Engineer: The target is an invasion associated locus B family protein from Xanthobacter. Its site is a face of strands and adjoining loops, with hydrophobic patches among many acidic residues.

The target sequence: MLRPALAVATLLALAAPAAAQQKMIWHMQEYDDSAALVFGVPETEEVTIFFLCKPGTPGLTVQSVIGSKGLEKDADTRLILTAGSIKKSFAGKGIPNEESGSVDVEAPAQLADLKALAKAGGTLTIEVKGAKRGVSLSGIAPVAAKFEAACAKPKS

The starting minibinder, 66 residues long: MPQPHSLSRLARIMLKMIRDNGMTVREAVAEVAERVDGLDKEMLFLLRYLVRRALREEAEERRRRQ

In silico complex, binder last:
């Protein structure tokens, strides 16, 4: 039968949805004693920004892995997040990132700040020392709700 | 779906490796990735963050005592 190759071509067409690379999305993961809300490629180290909480402990931390021009290790800096008319500034510190050779920013944050930014929607602009990057807030609302629920659990 | 791992406990194990065996953070991550089943790269990324934060907190605590 000279046409078994057409069946193989049909199977290759099933690969077309995978032709797009895994994209960055908002996702969350709950662990035994913490929860993370992440913008990145799930199950990989490709992460742009994340929020972390420990149930039973008030507050969050936010960390941006945007490479920083001129930011020194352990230097005080501002992490600025903007979505629509909502602008939040966080007192952060530089953290060395041996993997990229850059300095990331980590700051304390509050759940209320995250909720305000998520409600505004659209593009989240991340700014450190004038360097800016935008990420889509598309899809964040249901994921942030799951993250909030995980953070509200009693300490285990 | 919740993951069964305790990130805080793994981070404490890694801190012990760094203190007791003189490992770097990179080396401690590699050791845990080899020894513990079911850690994906995202979990290892978060563990690196937790260990770096804990090391900074320890350094700050030492300065406070002085």
């Amino acid at each position: 039968m000279l046409r078994p190759a057409l069946a193989v071509a049909t199977l290759l067409a099933l690969a077309a949805p995978a032709a797009a690379q895994q994209k960055m999305i908002w996702h969350m993961q709950e662990y035994d004693d913490s929860a993370a809300l992440v913008f990145g490629v799930p199950e990989t180290e490709e992460v742009t920004i994340f929020f972390l909480c420990k149930p039973g402990t008030p507050g969050l931390t936010v960390q941006s892995v945007i490479g920083s021009k001129g930011l020194e290790k352990d230097a005080d800096t501002r992490l600025i997040l903007t979505a629509g008319s909502i602008k939040k500034s966080f007192a952060g510190k530089g953290i060395p990132n041996e993997e990229s050779g850059s300095v990331d920013v980590e700051a304390p944050a509050q759940l209320a700040d995250l909720k305000a930014l998520a409600k505004a929607g659209g593009t989240l602009t991340i700014e450190v020392k004038g360097a800016k990057r935008g990420v889509s807030l598309s899809g964040i609302a249901p994921v942030a709700a799951k993250f909030e629920a995980a953070c509200a659990k009693p300490k285990s | 779906m919740p993951q069964p791992h305790s990130l805080s406990r793994l981070a404490r194990i890694m801190l012990k490796m760094i203190r007791d065996n003189g490992m770097t953070v990179r080396e401690a991550v590699a050791e845990v990735a080899e020894r513990v089943d079911g850690l994906d790269k995202e979990m290892l990324f978060l563990l690196r963050y937790l260990v770096r934060r804990a090391l900074r907190e320890e350094a700050e605590e030492r300065r406070r005592r002085q």

Analyst: Every structure and every effect on binding here is computed, not measured. Residues belong to the binder unless I assign them to the target.

Engineer: Does binding get worse or better with L7->K?

Analyst: Far worse, by prediction. L7, in helix 1, rests against target Y31 and hydrogen-bonds through its backbone to target D33. With lysine, the binder has no reliable placement, suggesting that this spot needs a hydrophobic side chain.

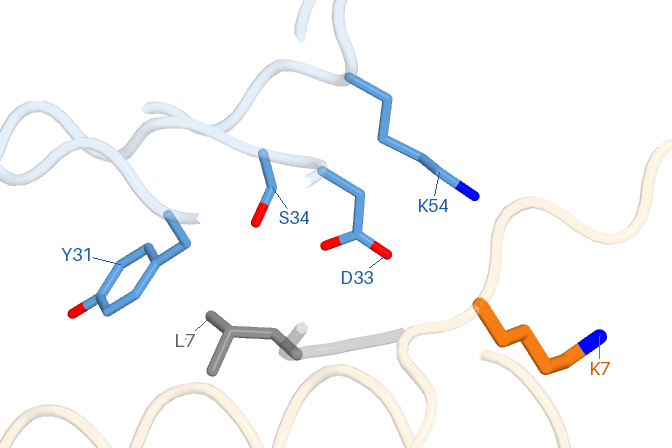
L7->K is overlaid on the parent's pose near target Y31, D33 and S34, with the old side chain gray, the new orange and the target's residues blue. Here and below, any dashes link polar atoms that lie close in one sampled model; the text goes by what most predictions agree on, which may be fewer bonds.

Engineer: Is R48->E expected to enhance or reduce affinity?

Analyst: Expected to reduce it greatly. R48, in helix 3, forms a salt bridge with target E45 and lies against target E99. Glutamate only grazes target N97, and those acidic loops probably repel it.

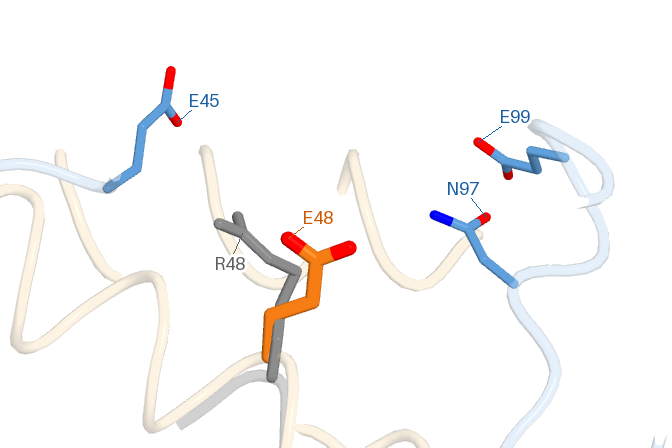
R48->E is shown with target E45, N97 and E99.

Engineer: Which binds more tightly, Q3->K or the parent sequence?

Analyst: The variant, as modelled, so it becomes the parent sequence. This N-terminal loop position keeps its contacts with target Q29, E30 and Y31 and adds a backbone hydrogen bond to target D32. Positive charge may help seat the loop along this acidic stretch.

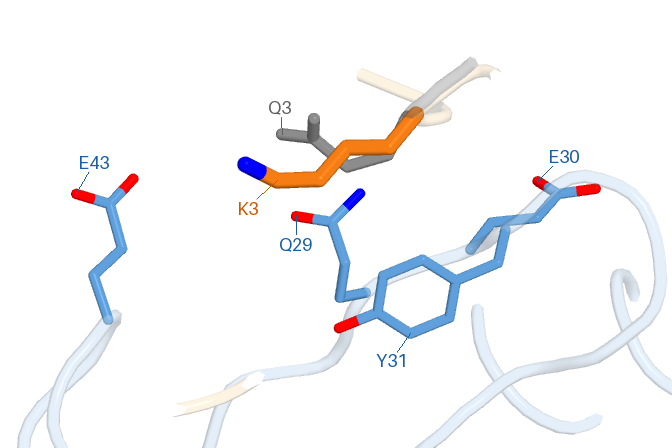
Q3->K is shown with target Q29, E30, Y31 and E43.

Engineer: Is binding worse or better with K41->R?

Analyst: Neither, by prediction, so lysine stays. In helix 3, arginine keeps the charge and the contact with target T44 and also reaches target E45, while R52 loses touch with target P96.

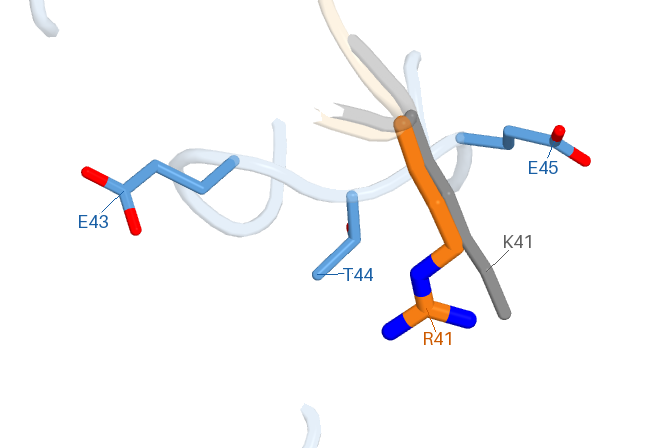
K41->R is shown with target E43, T44 and E45.

Engineer: Should S6->F, L7->H, L50->I and R53->M together enhance or reduce affinity?

Analyst: A large reduction is expected. Positions 6 and 7 lose their hydrogen bonds to target D33. I50 and M53 touch target L52, but R53's salt bridge to target E106 is gone. These polar losses may matter, though no mutation is isolated.

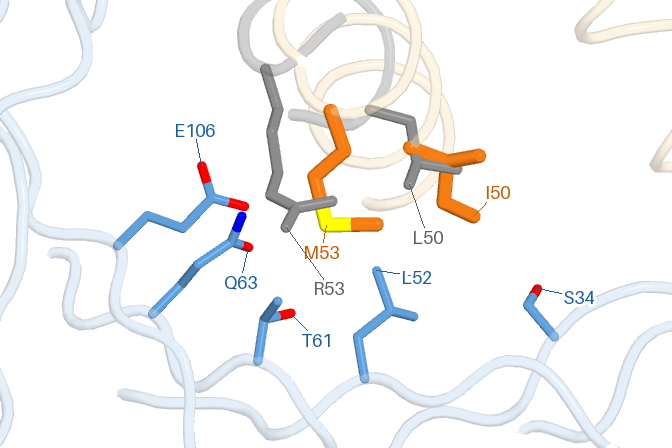
R53->M and L50->I are shown with target S34, L52 and E106.

Engineer: Which binds tighter, the parent sequence or a variant with L7->R, F45->L, R53->V and R56->L?

Analyst: The parent sequence, by a wide predicted margin. The variant cannot be placed with confidence. It puts charge at position 7, removes F45's ring from target V47, F50 and V65, and drops two arginines paired with target E106. Any of these could contribute.

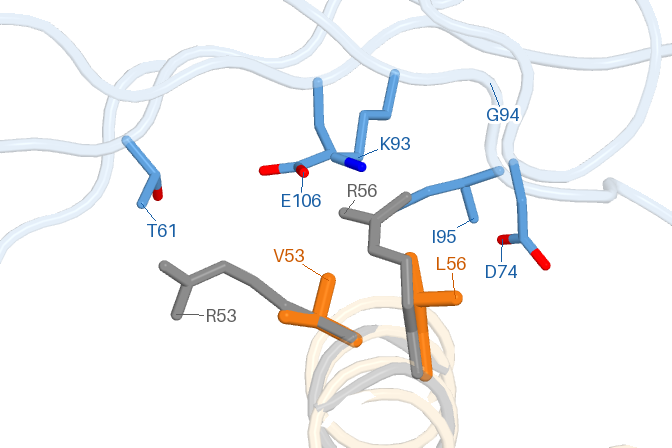
R56->L and R53->V are overlaid on the parent's pose near target D74, K93 and E106.

Engineer: Does binding get worse or better with P4->N, H5->F, E42->L and R52->H?

Analyst: Better, by prediction, and all four join the parent sequence. L42 gives up a hydrogen bond to target H27 for packing against target V38 and a backbone bond to target E43, which now also pairs with K3. Removing an acid beside that glutamate plausibly helps. N4 only brushes target D32, F5 adds a backbone bond to it, and H52 replaces a salt bridge to target E98 with a hydrogen bond. The credit belongs to the group.

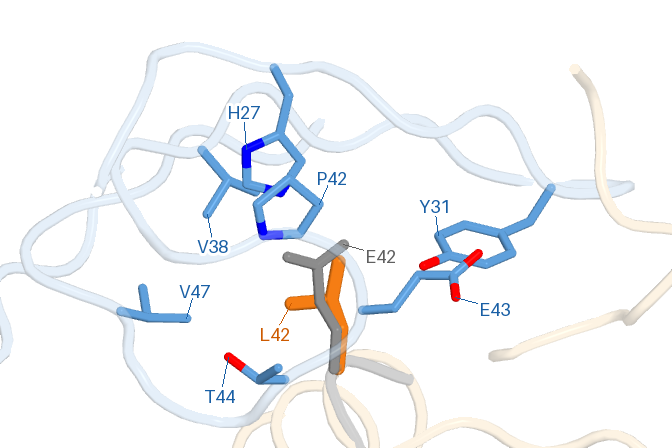
E42->L is shown with target H27, V38 and E43.

Engineer: Is M1->L affinity-enhancing or affinity-reducing?

Analyst: Expected to be neither, so methionine stays. Both residues bond to target Q29 through the backbone, which probably leaves the side chain little role.

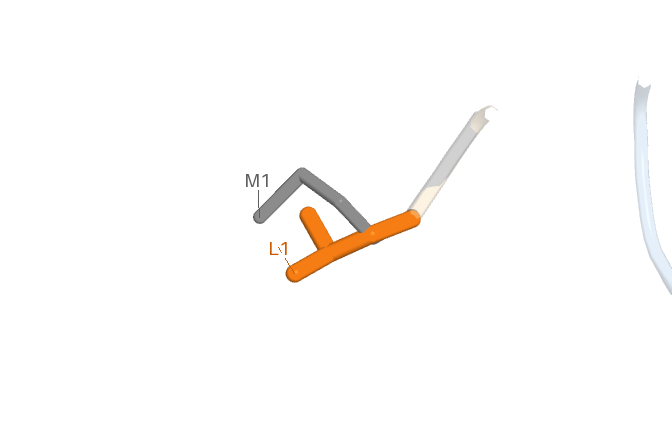
M1->L is shown with no target residue close enough to draw.

Engineer: Compare V29->L with the parent sequence: which binds more tightly?

Analyst: Neither; they look equivalent in the prediction, and valine stays. This helix 2 position makes no lasting target contact with either residue.

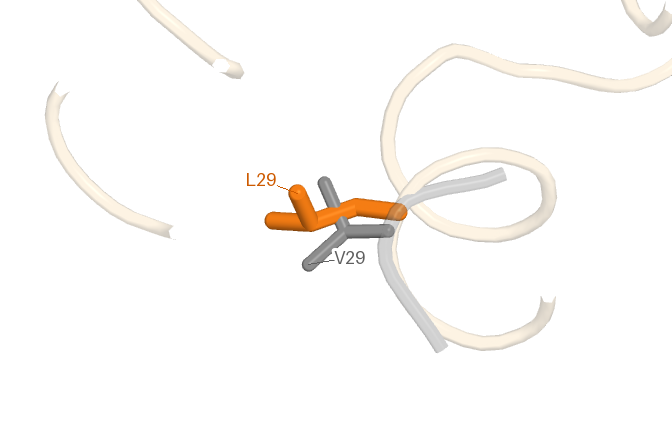
V29->L is shown with no target residue in drawing range.

Engineer: Is binding worse or better with K3->Q, F5->I, R26->E and L42->Q?

Analyst: Predicted to be worse. Q3 loses the salt bridge to target E43, I5 loses one bond to target D32, and E26 brings negative charge near target E98. Q42 gains hydrogen bonds, including one to target H27, but these apparently cannot offset the poorer charge match.

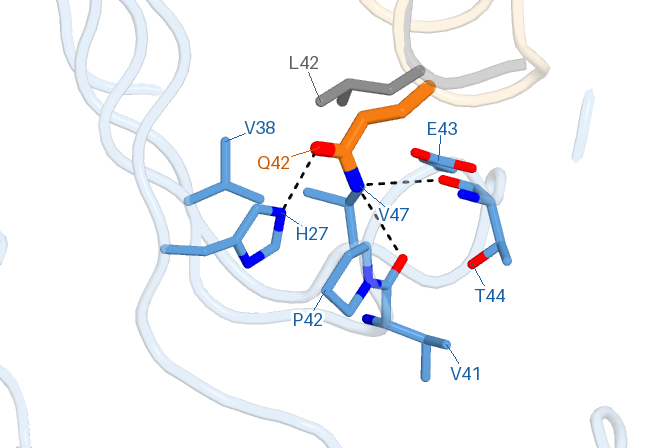
L42->Q is shown with target H27, V38, E43 and T44.

Engineer: Should R9->L enhance or reduce affinity?

Analyst: Neither is expected, and arginine stays. Both residues only skim target D33 from helix 1, so this charge seems dispensable.

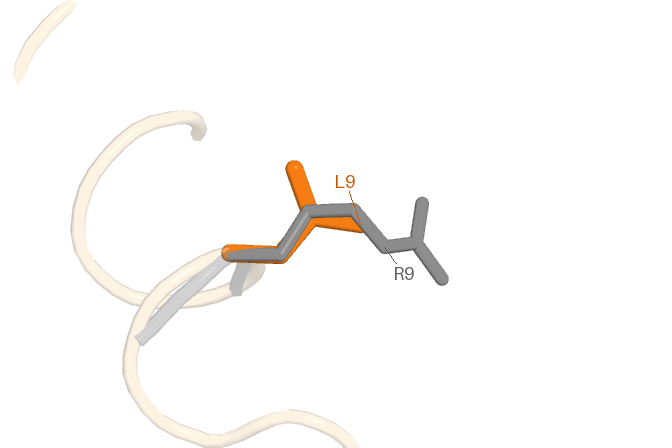
R9->L is shown with no target residue near enough to draw.

Engineer: Which binds tighter, the parent sequence or a variant with K3->Y, R26->H, D40->H and K41->H?

Analyst: The parent sequence, by far, as modelled. Y3 trades the salt bridge to target E43 for a hydrogen bond, H26 has no stable contact, and H40 and H41 stay against the target's E43 loop. Losing three positive side chains may hurt, but the largely preserved contacts don't explain so large a drop.

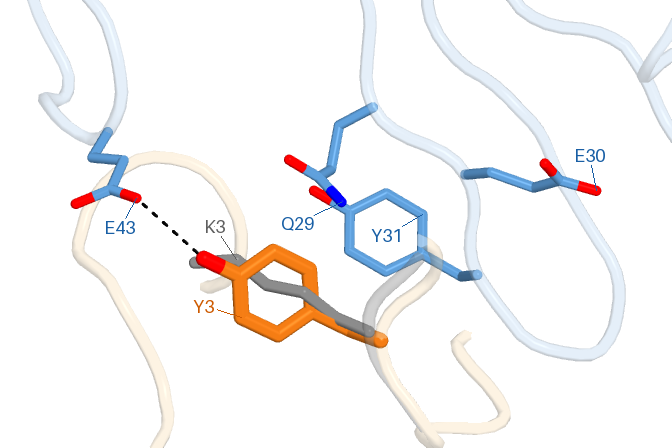
K3->Y is shown with target Q29, E30, Y31 and E43.

Engineer: Does F5->N make binding worse or better?

Analyst: Worse, by prediction. Asparagine keeps only one of two backbone bonds to target D32, and the first three binder residues lose contacts with target Q29 and E30. Phenylalanine may help indirectly, by shaping the loop.

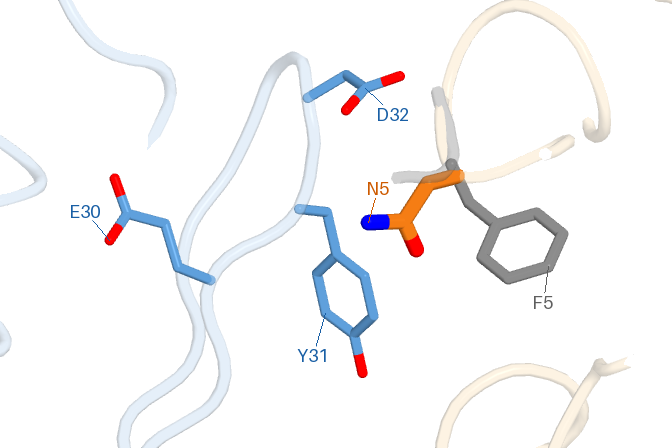
F5->N is shown with target E30, Y31 and D32.

Engineer: Is Y49->N expected to enhance or reduce affinity?

Analyst: Expected to do neither, so tyrosine stays. From helix 3, Y49 lies against target F50, Q63 and I95 and hydrogen-bonds to target T61 and E106. Asparagine still touches target I95 and bonds to target Q63, while R53 settles against target E106, perhaps compensating for the missing ring.

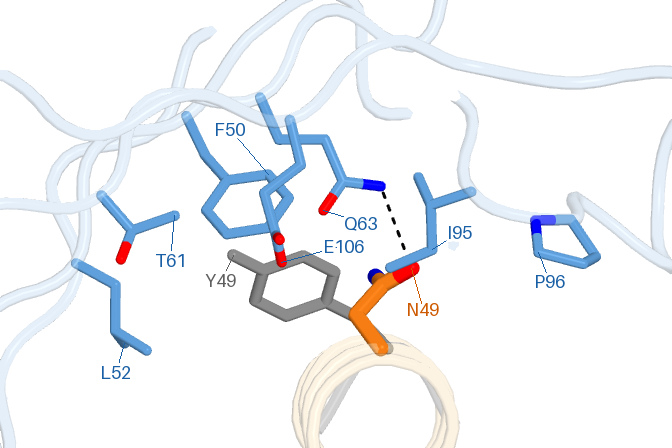
Y49->N is shown with target F50, T61, Q63, I95 and E106.

Engineer: Which binds more tightly, R48->K or the parent sequence?

Analyst: They are predicted to be equivalent, and arginine stays. R48 now pairs with target E98 and E99. Lysine keeps the second salt bridge, and R26 takes up the first. Alongside the glutamate trial, this suggests that charge matters more here than shape.

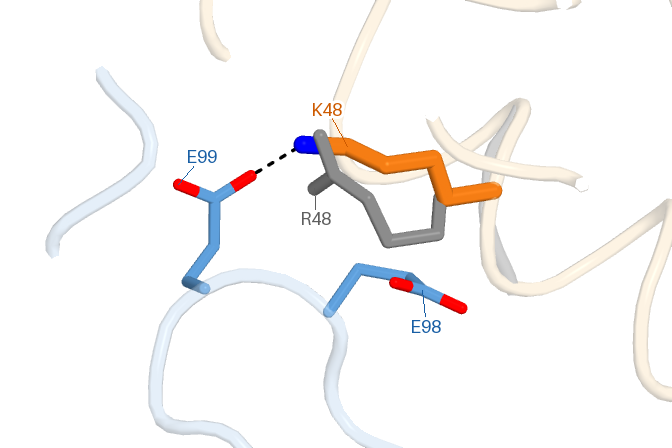
R48->K is shown with target E98 and E99.

Engineer: Is binding worse or better with D40->N, L42->K, Y49->L and R53->M?

Analyst: Predicted to be much worse. K42 bonds to target H27 but loses leucine's hold on target V38 and E43, N40 scarcely reaches target E43, and the N-terminus sheds contacts. L49 keeps tyrosine's packing without its hydrogen bonds. Lysine may suit position 42 poorly, but this trial cannot separate the causes.

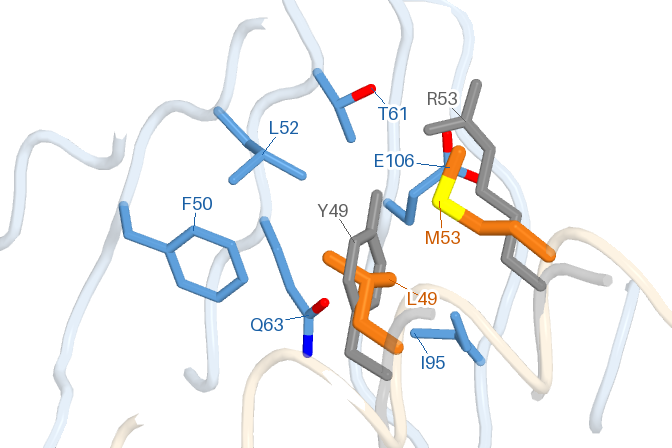
Y49->L and R53->M are shown with target F50, T61, Q63 and E106.

Engineer: Is D40->S affinity-enhancing or affinity-reducing?

Analyst: Expected to be reducing. In the loop before helix 3, serine replaces a like-charge contact with target E43 by a hydrogen bond, which looks favorable locally. However, the N-terminus loses contacts with target Q29 and E30, so the cost may arise there.

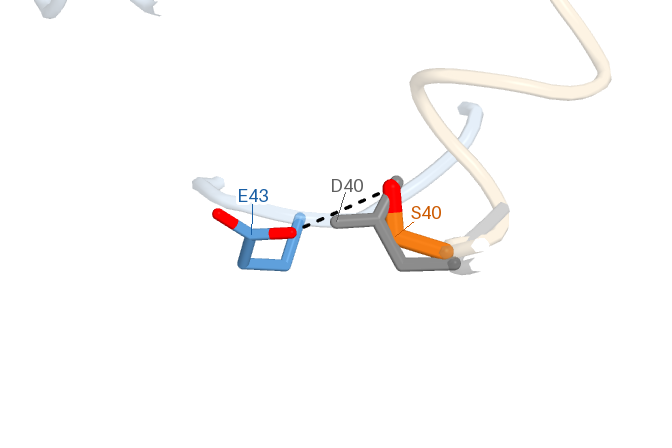
D40->S is shown with target E43.

Engineer: Which binds tighter, the parent sequence or a variant with M1->H, D40->N, L46->D and R56->N?

Analyst: The prediction strongly favors the parent sequence. No dependable bound arrangement emerges for the variant. Aspartate puts charge where L46 meets the rings of target Y31 and F50, and asparagine cannot keep R56's salt bridge to target E106. Both are plausible causes, though neither is tested alone.

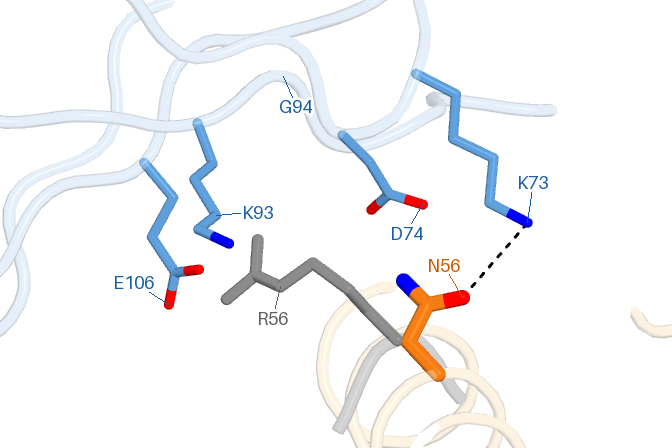
R56->N is shown with target D74, K93 and E106.

Engineer: Does binding get worse or better with K41->R, M43->A, V51->A and L55->V?

Analyst: Neither, by prediction, so none is kept. R41 loses a backbone bond to target E43 but stays against target T44 and E45. A43 still touches target Y31 and adds a backbone bond to it. Positions 51 and 55 make no consistent target contact.

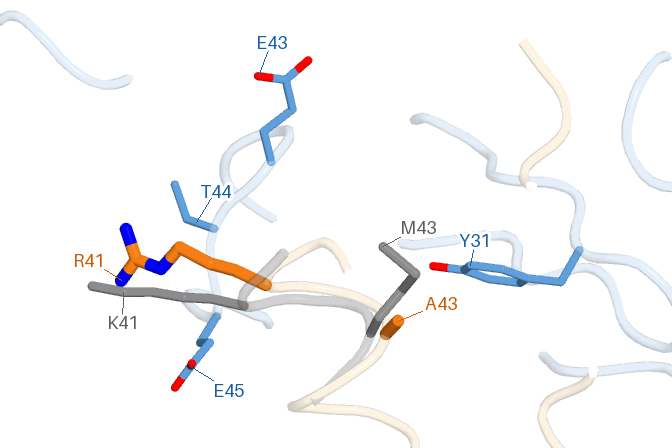
K41->R and M43->A are shown with target Y31, E43, T44 and E45.

Engineer: Which design is best overall?

Analyst: The one carrying Q3->K, P4->N, H5->F, E42->L and R52->H. It is predicted to bind far better than the start, with a confidently modelled interface.

Its sequence: MPKNFSLSRLARIMLKMIRDNGMTVREAVAEVAERVDGLDKLMLFLLRYLVHRALREEAEERRRRQ

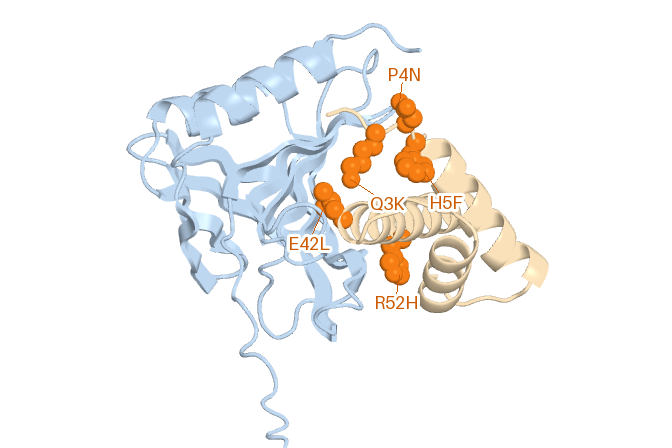
The whole final complex shows the target in pale blue and the binder in pale orange, with side chains changed from the start as orange spheres.

Engineer: What does this target want from a binder?

Analyst: The predictions favor an N-terminal loop whose backbone bonds along target Q29 to D33, with lysine at 3 and phenylalanine at 5, followed by leucine at 7 against target Y31. Helix 3 supplies hydrophobic L42, F45 and L46 for the patch around target V38, V47 and F50, plus H52 and R56 for target E98 and E106, although the evidence for these five comes from contacts and grouped mutations. Position 48 favors arginine or lysine, while position 49 tolerates asparagine in place of tyrosine.

They disfavor an acid at 48, lysine at 7, asparagine at 5 and serine at 40, along with combinations that put charge into the hydrophobic patch or strip positive residues facing the target's acids.